Tuning a minibinder against a DUF309 protein

The target is a DUF309 domain-containing protein from Symmachiella, or possibly one domain of it. The site is a mostly helical surface bordered by loops, where aromatic side chains lie among charged and polar ones. The binder is a helical miniprotein of 94 residues.

Target sequence: MQQISLPETWSQQDHLQWGRRLFEHGYYWESHEAWEHLWLELGRTSEEALTMKGMIKLAASAVKCREGNSTGAIRHASRAAELLRPGSNSVLFEDCNLKAARESAKRITESPPVDHVAPSDQPVPLPGLQI

Starting binder: MSEREERRRAFVIAALLLLTGGEENVLKNLSKEMRRIVEKFGKAARENEEVRRALEKGDEEALYRALRKVAKKFGIDKIIEAYAEVLLERAERR

Here is the predicted structure of the unmutated complex.
């Protein structure tokens, strides 16, 4: 039986940044998927895992906005705002603007941008979303 | 090397990695539809005359322009840009 050694994989920072770059380009579903893998690795109750879950919920809200689903967008954004706490000292999120991400979530709960429906293969970033 | 040149080289590397089978960490996060598009990009890029000529001449600027043109045709130039940014950030960290 051939033994497969574990390949050199991306670091936690690499997975975070991949999700961030996808998010910045409007690939919200893909960003959500990338961050879910990282979230499972972080230990579900850690401060880092809670912050990551907040970012995942923001991406999920953005997916709902793309689908024109106001109710789903608001539900996910509300949860994101609860989870995204400013003042984290985690090195993992040092390049993220968690305050801006939380404000983006709050804006969606107030006025979800559901008018920006786009094809999944040519996404356009939603206005006012920052991370 | 200038920052612009670094970004263009990273784009070329990202594009070449995708057309040769891709990085598993990139592909596993893409939808089935998007993975099909990346596959079509790969076939088109391998058959593209401008890409072939640029590779033959070792002309990095021409290769960048050719790959970017094909990527835009399939609507995945921004996926490649996202991946290129990760590659640059990895290089800067180690």

The structures and binding effects described here are a prediction model's presumably sensible guesses, and none has been measured.

Initially, the binder's second and sixth helices make most of the contacts, covering the target's W10 and W18 and reaching its D14, R21, H25 and Y27. Each candidate mutates the current lead and is compared with it.

What does L30Y/I37K/R90W do to the starting design? The binder's L30 grazes the target's W29 and E30, I37 has no consistent partner, and R90 forms a salt bridge with the target's D14. Predicted affinity falls sharply, and the model cannot place the binder reliably. Extra bulk at the interface may be responsible, but the three mutations cannot be separated.

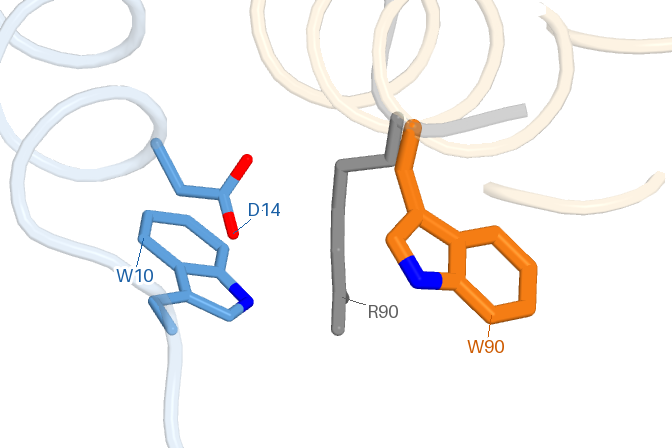
R90W near the target's W10 and D14, with the variant overlaid on the earlier pose; old side chains are gray, new ones orange and target residues blue. Here and below, any dashes link polar atoms that lie close in one sampled model; some don't hold up in repeat predictions, and the text doesn't count them.

How does R93I fare? R93, near the end of the binder's sixth helix, rests against the target's Q13. The mutation is predicted to impair binding. Isoleucine finds no lasting contact, and the binder's K78 loses the target's H25. A short, branched hydrocarbon probably lacks the reach and polarity this spot calls for.

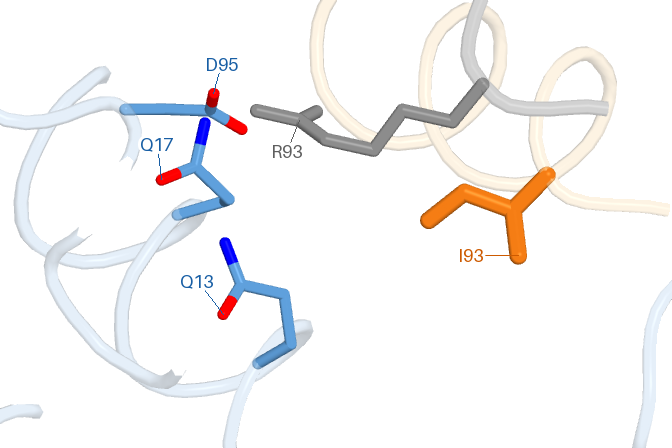
R93I with the target's Q13, Q17 and D95.

What about R90M, which replaces the arginine paired with the target's D14? Predicted affinity rises, and this candidate becomes the current lead. Methionine gives up the salt bridge but still touches D14, and it adds the target's P7 and W10. Nearby, the binder's V86 gains the target's R21 while A82 loses W18. A flexible nonpolar chain lying against proline and tryptophan rings is probably worth more here than a charge pair, which must compete with water.

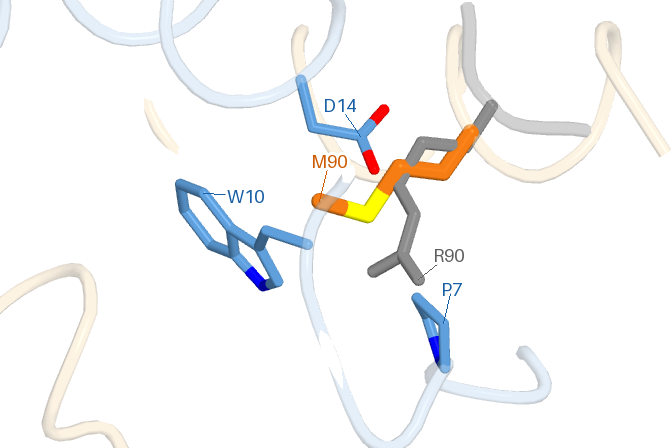
R90M with the target's P7, W10 and D14.

Next, what happens with K28E/L63M/L87E? All three binder residues make only glancing contacts: K28 with the target's H15 and H37, L63 with its M1, and L87 with its I4 and L6. Predicted affinity drops steeply, and no dependable complex emerges. Placing a charge beside the oily I4 and L6 is a plausible cost, though the other mutations may contribute.

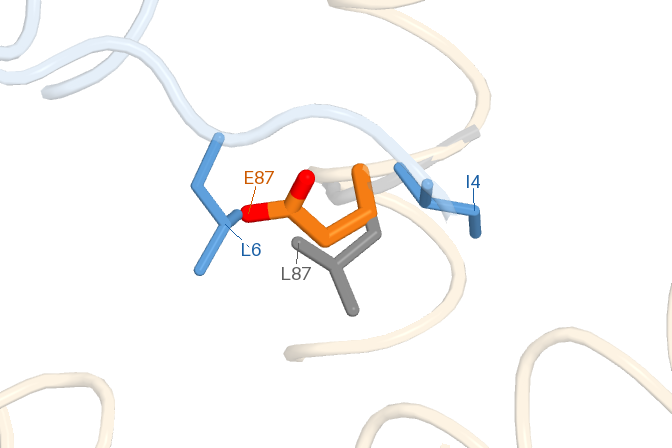
L87E near the target's I4 and L6, with the variant overlaid on the earlier pose.

How does the interface respond to N29W? In the current lead, N29 on the second helix hydrogen bonds to the target's W18 and H37 and lies against its E33 and A34. Predicted affinity falls. The tryptophan touches A34 and H37, and the binder's L87 picks up the target's I4, but the hydrogen bonds disappear. The likely reason is that tryptophan has no side-chain oxygen to accept a hydrogen bond, and its bulk does not compensate.

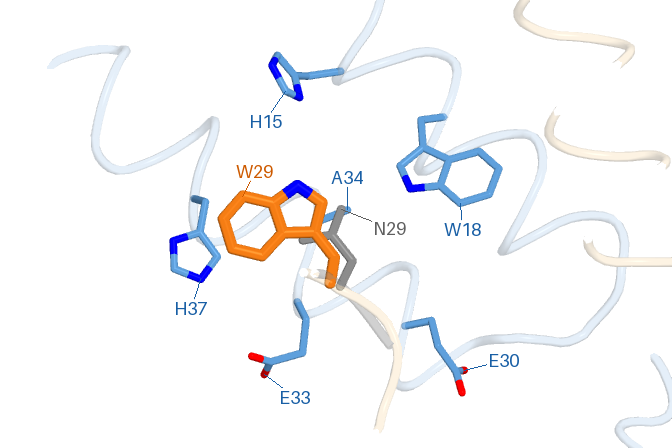
N29W with the target's H15, W18, E30, E33, A34 and H37.

Does K28R make a difference? The binder's K28 only brushes the target's H15 and H37. Predicted affinity is essentially unchanged, so the lysine stays. Arginine makes light contact with H37 alone, suggesting that either long, positive side chain serves at this edge.

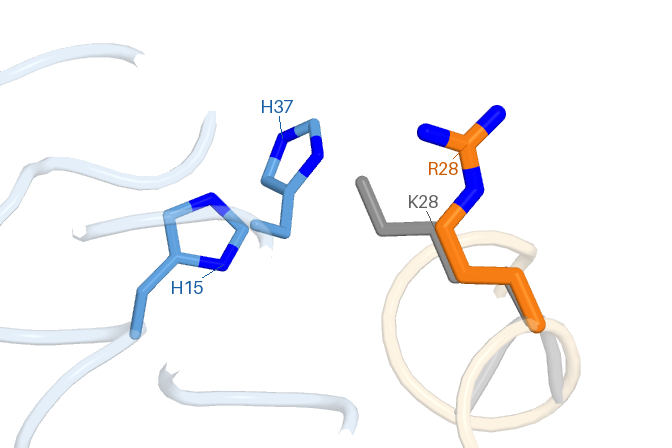
K28R with the target's H15 and H37.

And R9K, on the binder's first helix, where R9 has no regular contact with the target? Predicted affinity holds level, and the mutation is not kept. Lysine also stays clear of the target, so a swap that preserves the charge presumably has little to alter.

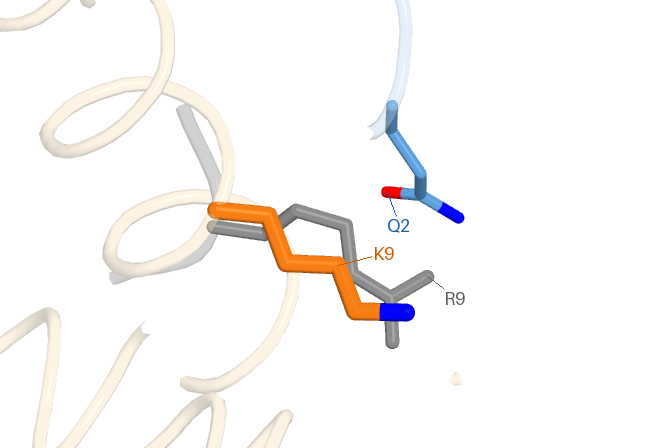
R9K with the target's Q2.

What comes of I37T/E60P/G75P? The binder's I37 skims the target's D121, E60 on the fifth helix has no steady partner, and G75, in a loop, skims Y27 and D121. The combination is predicted to impair binding severely. The binder shifts position, bringing P60 against the target's W18 and L22 and leaving T37 and P75 without partners. Its N29 loses the hydrogen bonds to W18 and H37 and the contact with the target's E33. Proline restricts the backbone, so either new one could distort the binder, but neither is tested alone.

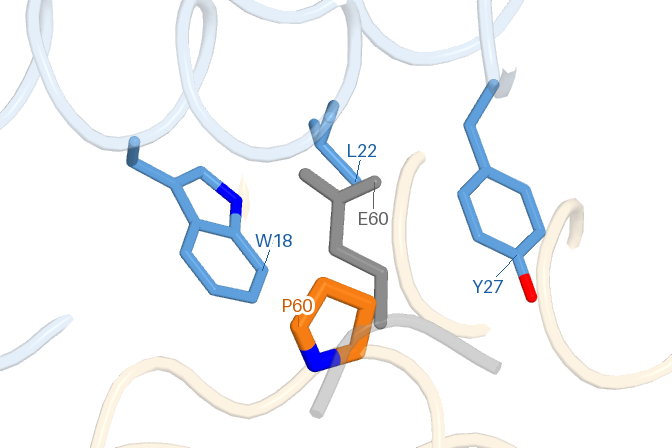
E60P with the target's W18, L22 and Y27, with the old binder overlaid on the new pose.

What does a charge reversal, E81K, bring? E81 sits on the sixth helix against the target's H25. Predicted affinity falls a long way. Lysine still touches H25, but the binder's S31 loses the target's W29, and E89 loses its hydrogen bond to Q17. The local contact does not explain this; one guess is that added positive charge is unwelcome on a helix running past the target's R21.

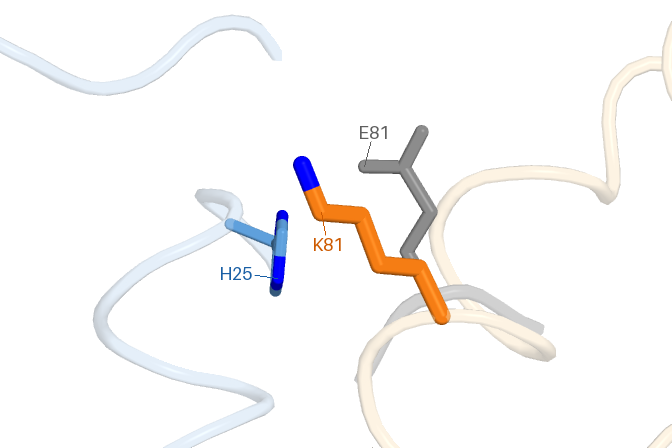
E81K with the target's H25.

How about V26W? The binder's V26, on the second helix, nestles against both W10 and W18 of the target. The result is a large fall in predicted affinity. The new ring touches only W18, and the binder's S31 parts from the target's W29. There are gains, with the binder's E23 reaching W10 and I79 meeting L22 and forming a backbone hydrogen bond to Y27. These scattered changes suggest that the ring is too large for valine's space and forces the interface to readjust.

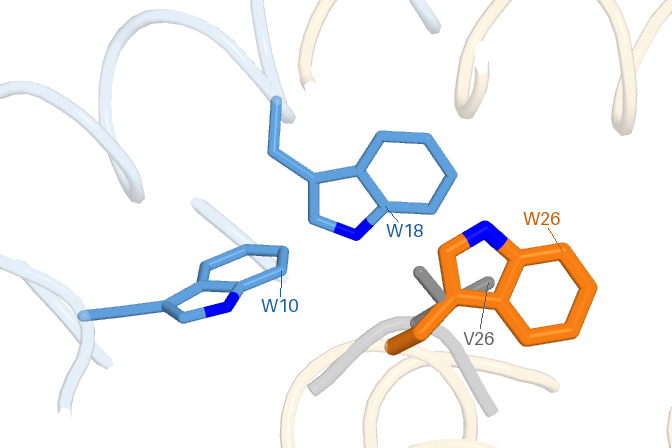
V26W with the target's W10 and W18.

Where does M1H/I13V/N29D take the design? The binder's M1 has no stable contact, I13 touches the target's I4, and N29 hydrogen bonds to W18 and H37. Together the mutations are predicted to improve binding, and they join R90M in the current lead. Neither H1 nor V13 engages the target, while D29 preserves the asparagine's contacts. The binder's K28 gains a hydrogen bond to H37, and Y83 gains contact with W10. Aspartate is a good hydrogen bond acceptor and may help, but the credit belongs to the set.

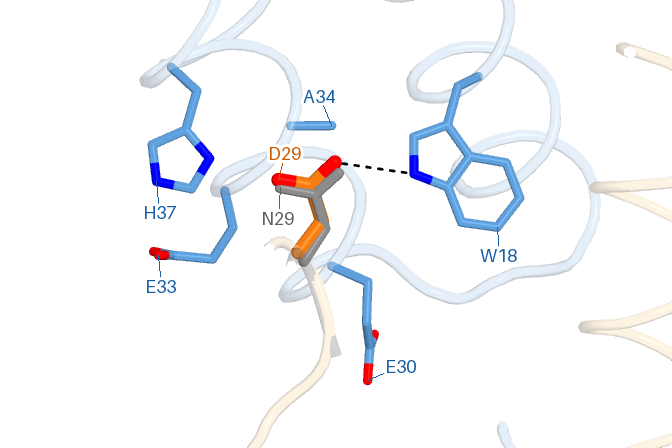
N29D with the target's W18, E30, E33, A34 and H37.

What is the effect of A82R? The binder's A82, on the sixth helix, lies against the target's W18 and R21. Predicted affinity plunges, and the model finds no convincing arrangement for the pair. Arginine probably needs far more room than alanine leaves, and it would bring a positive charge close to R21.

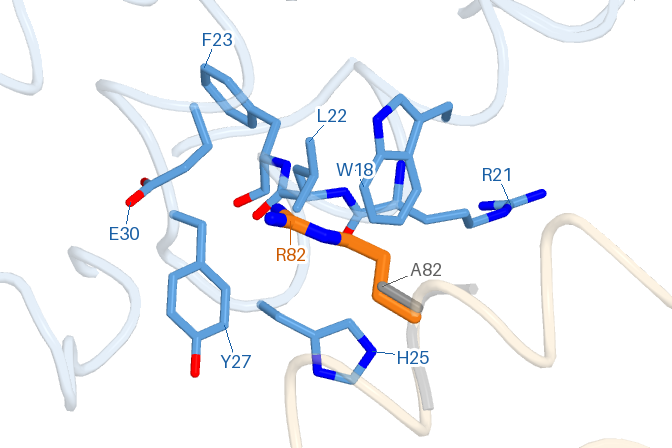
A82R near the target's W18, R21, L22, F23, H25, Y27 and E30, with the variant overlaid on the earlier pose.

What if position 90 changes again, with M90F? The methionine touches the target's P7, W10 and D14. This is predicted to impair binding badly. Phenylalanine meets the same residues, while the binder's R93 loses the target's Q13. The contacts hardly account for so large a fall, but a rigid ring may fit less well than the flexible chains of methionine and arginine.

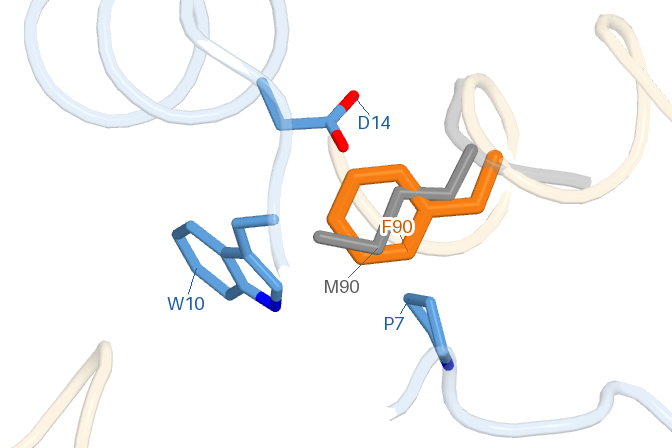
M90F with the target's P7, W10 and D14.

How does D29S compare? The binder's D29 hydrogen bonds to the target's W18 and H37 and touches its E33 and A34. Predicted affinity stays about the same, and aspartate is retained. Serine keeps the W18 bond and sits against W18 and A34, but gives up H37 and E33. The binder's K28 now rests on H37, while Y83 loses W10. Negative charge therefore seems optional. What asparagine, aspartate and serine share, and tryptophan lacks, is small size and an oxygen that can bond to W18.

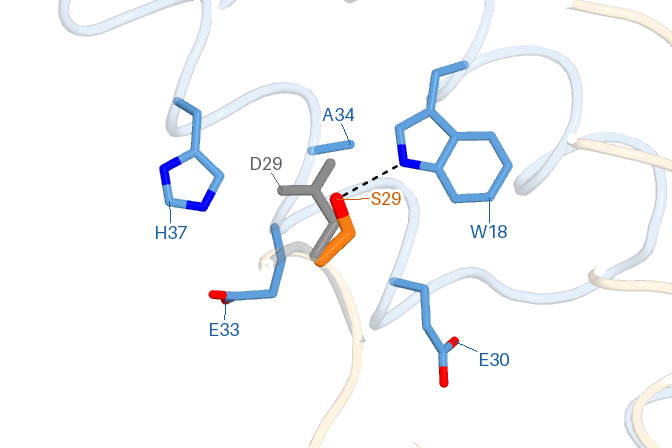
D29S with the target's W18, E30, E33, A34 and H37.

What follows from L17V/A91L/E92Y? The binder's L17, on the first helix, contacts the target's L6, A91 grazes its I4, and E92 has no consistent partner. There is no clear change in predicted affinity, and the current lead stands. V17 still reaches L6, L91 only brushes Q3 and I4, and Y92 stays uninvolved, while the binder's R94 loses the target's P7. The larger side chains seem to add little because they scarcely meet the target.

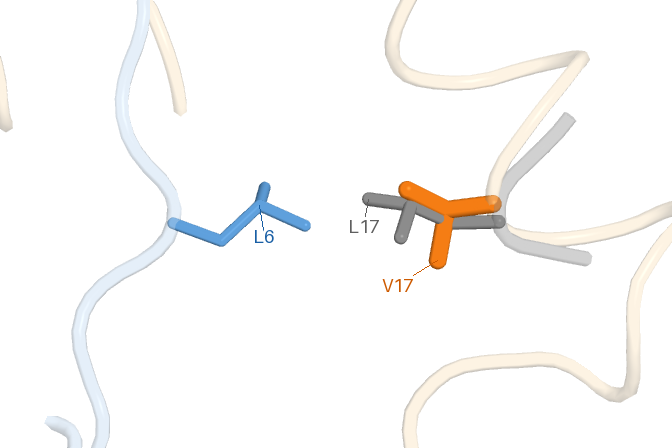
L17V with the target's L6.

How does the sixth helix take K78L/A82K/Y83P? The binder's K78 lies against the target's H25 and Y27, A82 against W18 and R21, and Y83 against W10 and W18. Predicted affinity falls drastically, with no trustworthy model of the complex. Lysine may crowd position 82 as arginine seems to, and proline both removes an aromatic ring and tends to break helices. Their individual shares are unknown.

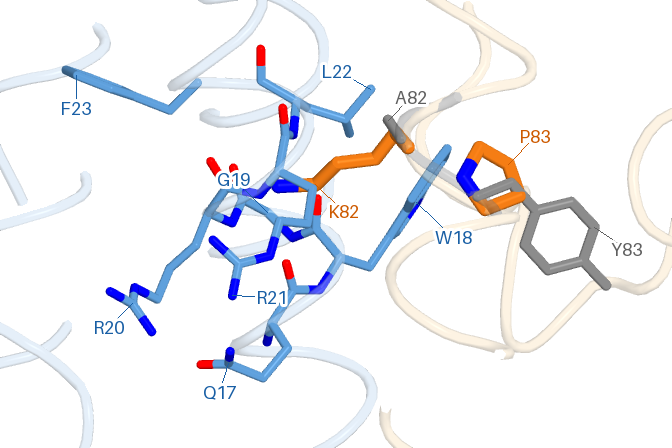
A82K and Y83P near the target's Q17, W18, G19, R20, R21, L22 and F23, with the variant overlaid on the earlier pose.

And what of S31M/E89A/R93L? The binder's S31 touches the target's W29. E89 hydrogen bonds to Q17 and forms a salt bridge with R21, while R93 touches Q13 and now pairs with D14. The set is predicted to impair binding heavily, and the binder's placement becomes uncertain. Alanine and leucine cannot make those polar interactions, a likely cost, though S31M may matter too.

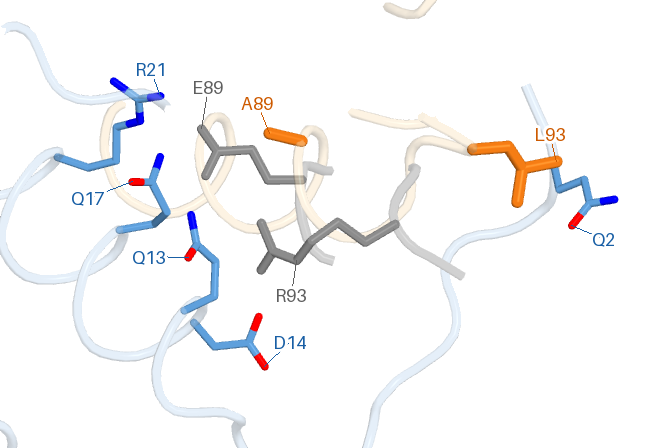
E89A and R93L near the target's Q2, Q13, D14, Q17 and R21, with the variant overlaid on the earlier pose.

The best design overall is M1H/I13V/N29D/R90M. Its interface is modelled with confidence, and it is predicted to bind better than the starting design.

Final binder: HSEREERRRAFVVAALLLLTGGEENVLKDLSKEMRRIVEKFGKAARENEEVRRALEKGDEEALYRALRKVAKKFGIDKIIEAYAEVLLEMAERR

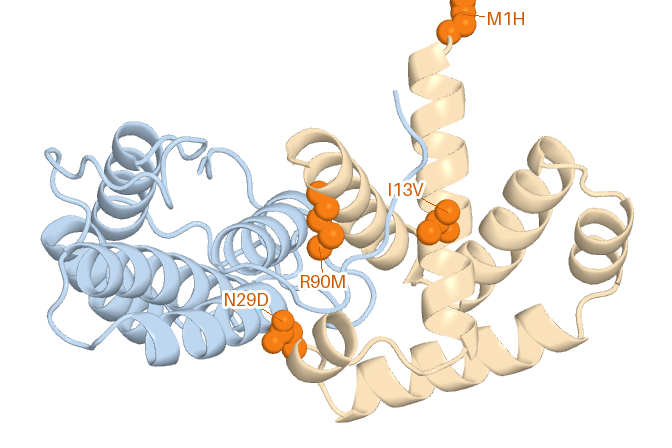
The final complex, with the target pale blue, the binder pale orange and side chains that differ from the start shown as orange spheres.

For this target, the predictions favor a closely fitted cover over its W10 and W18, supplied by the binder's V26, A82, Y83 and V86. Positions 26 and 82 appear to need small side chains. At binder position 90, flexible, nonpolar methionine does best against the target's P7, W10 and D14. Position 29 favors a small polar residue that can hydrogen bond to W18.

Around that center, the predictions favor keeping the binder's polar partners: glutamate over lysine at 81, and arginine over isoleucine at 93, beside the target's Q13 and D14. The binder's E89 pairs with Q17 and R21, and K78 covers H25 and Y27, though neither is tested alone.

The changes to avoid are large rings at binder positions 26, 29 and 90 and added positive charge at 81 or 82. Prolines within helices also look risky, on the weaker evidence of combined mutations.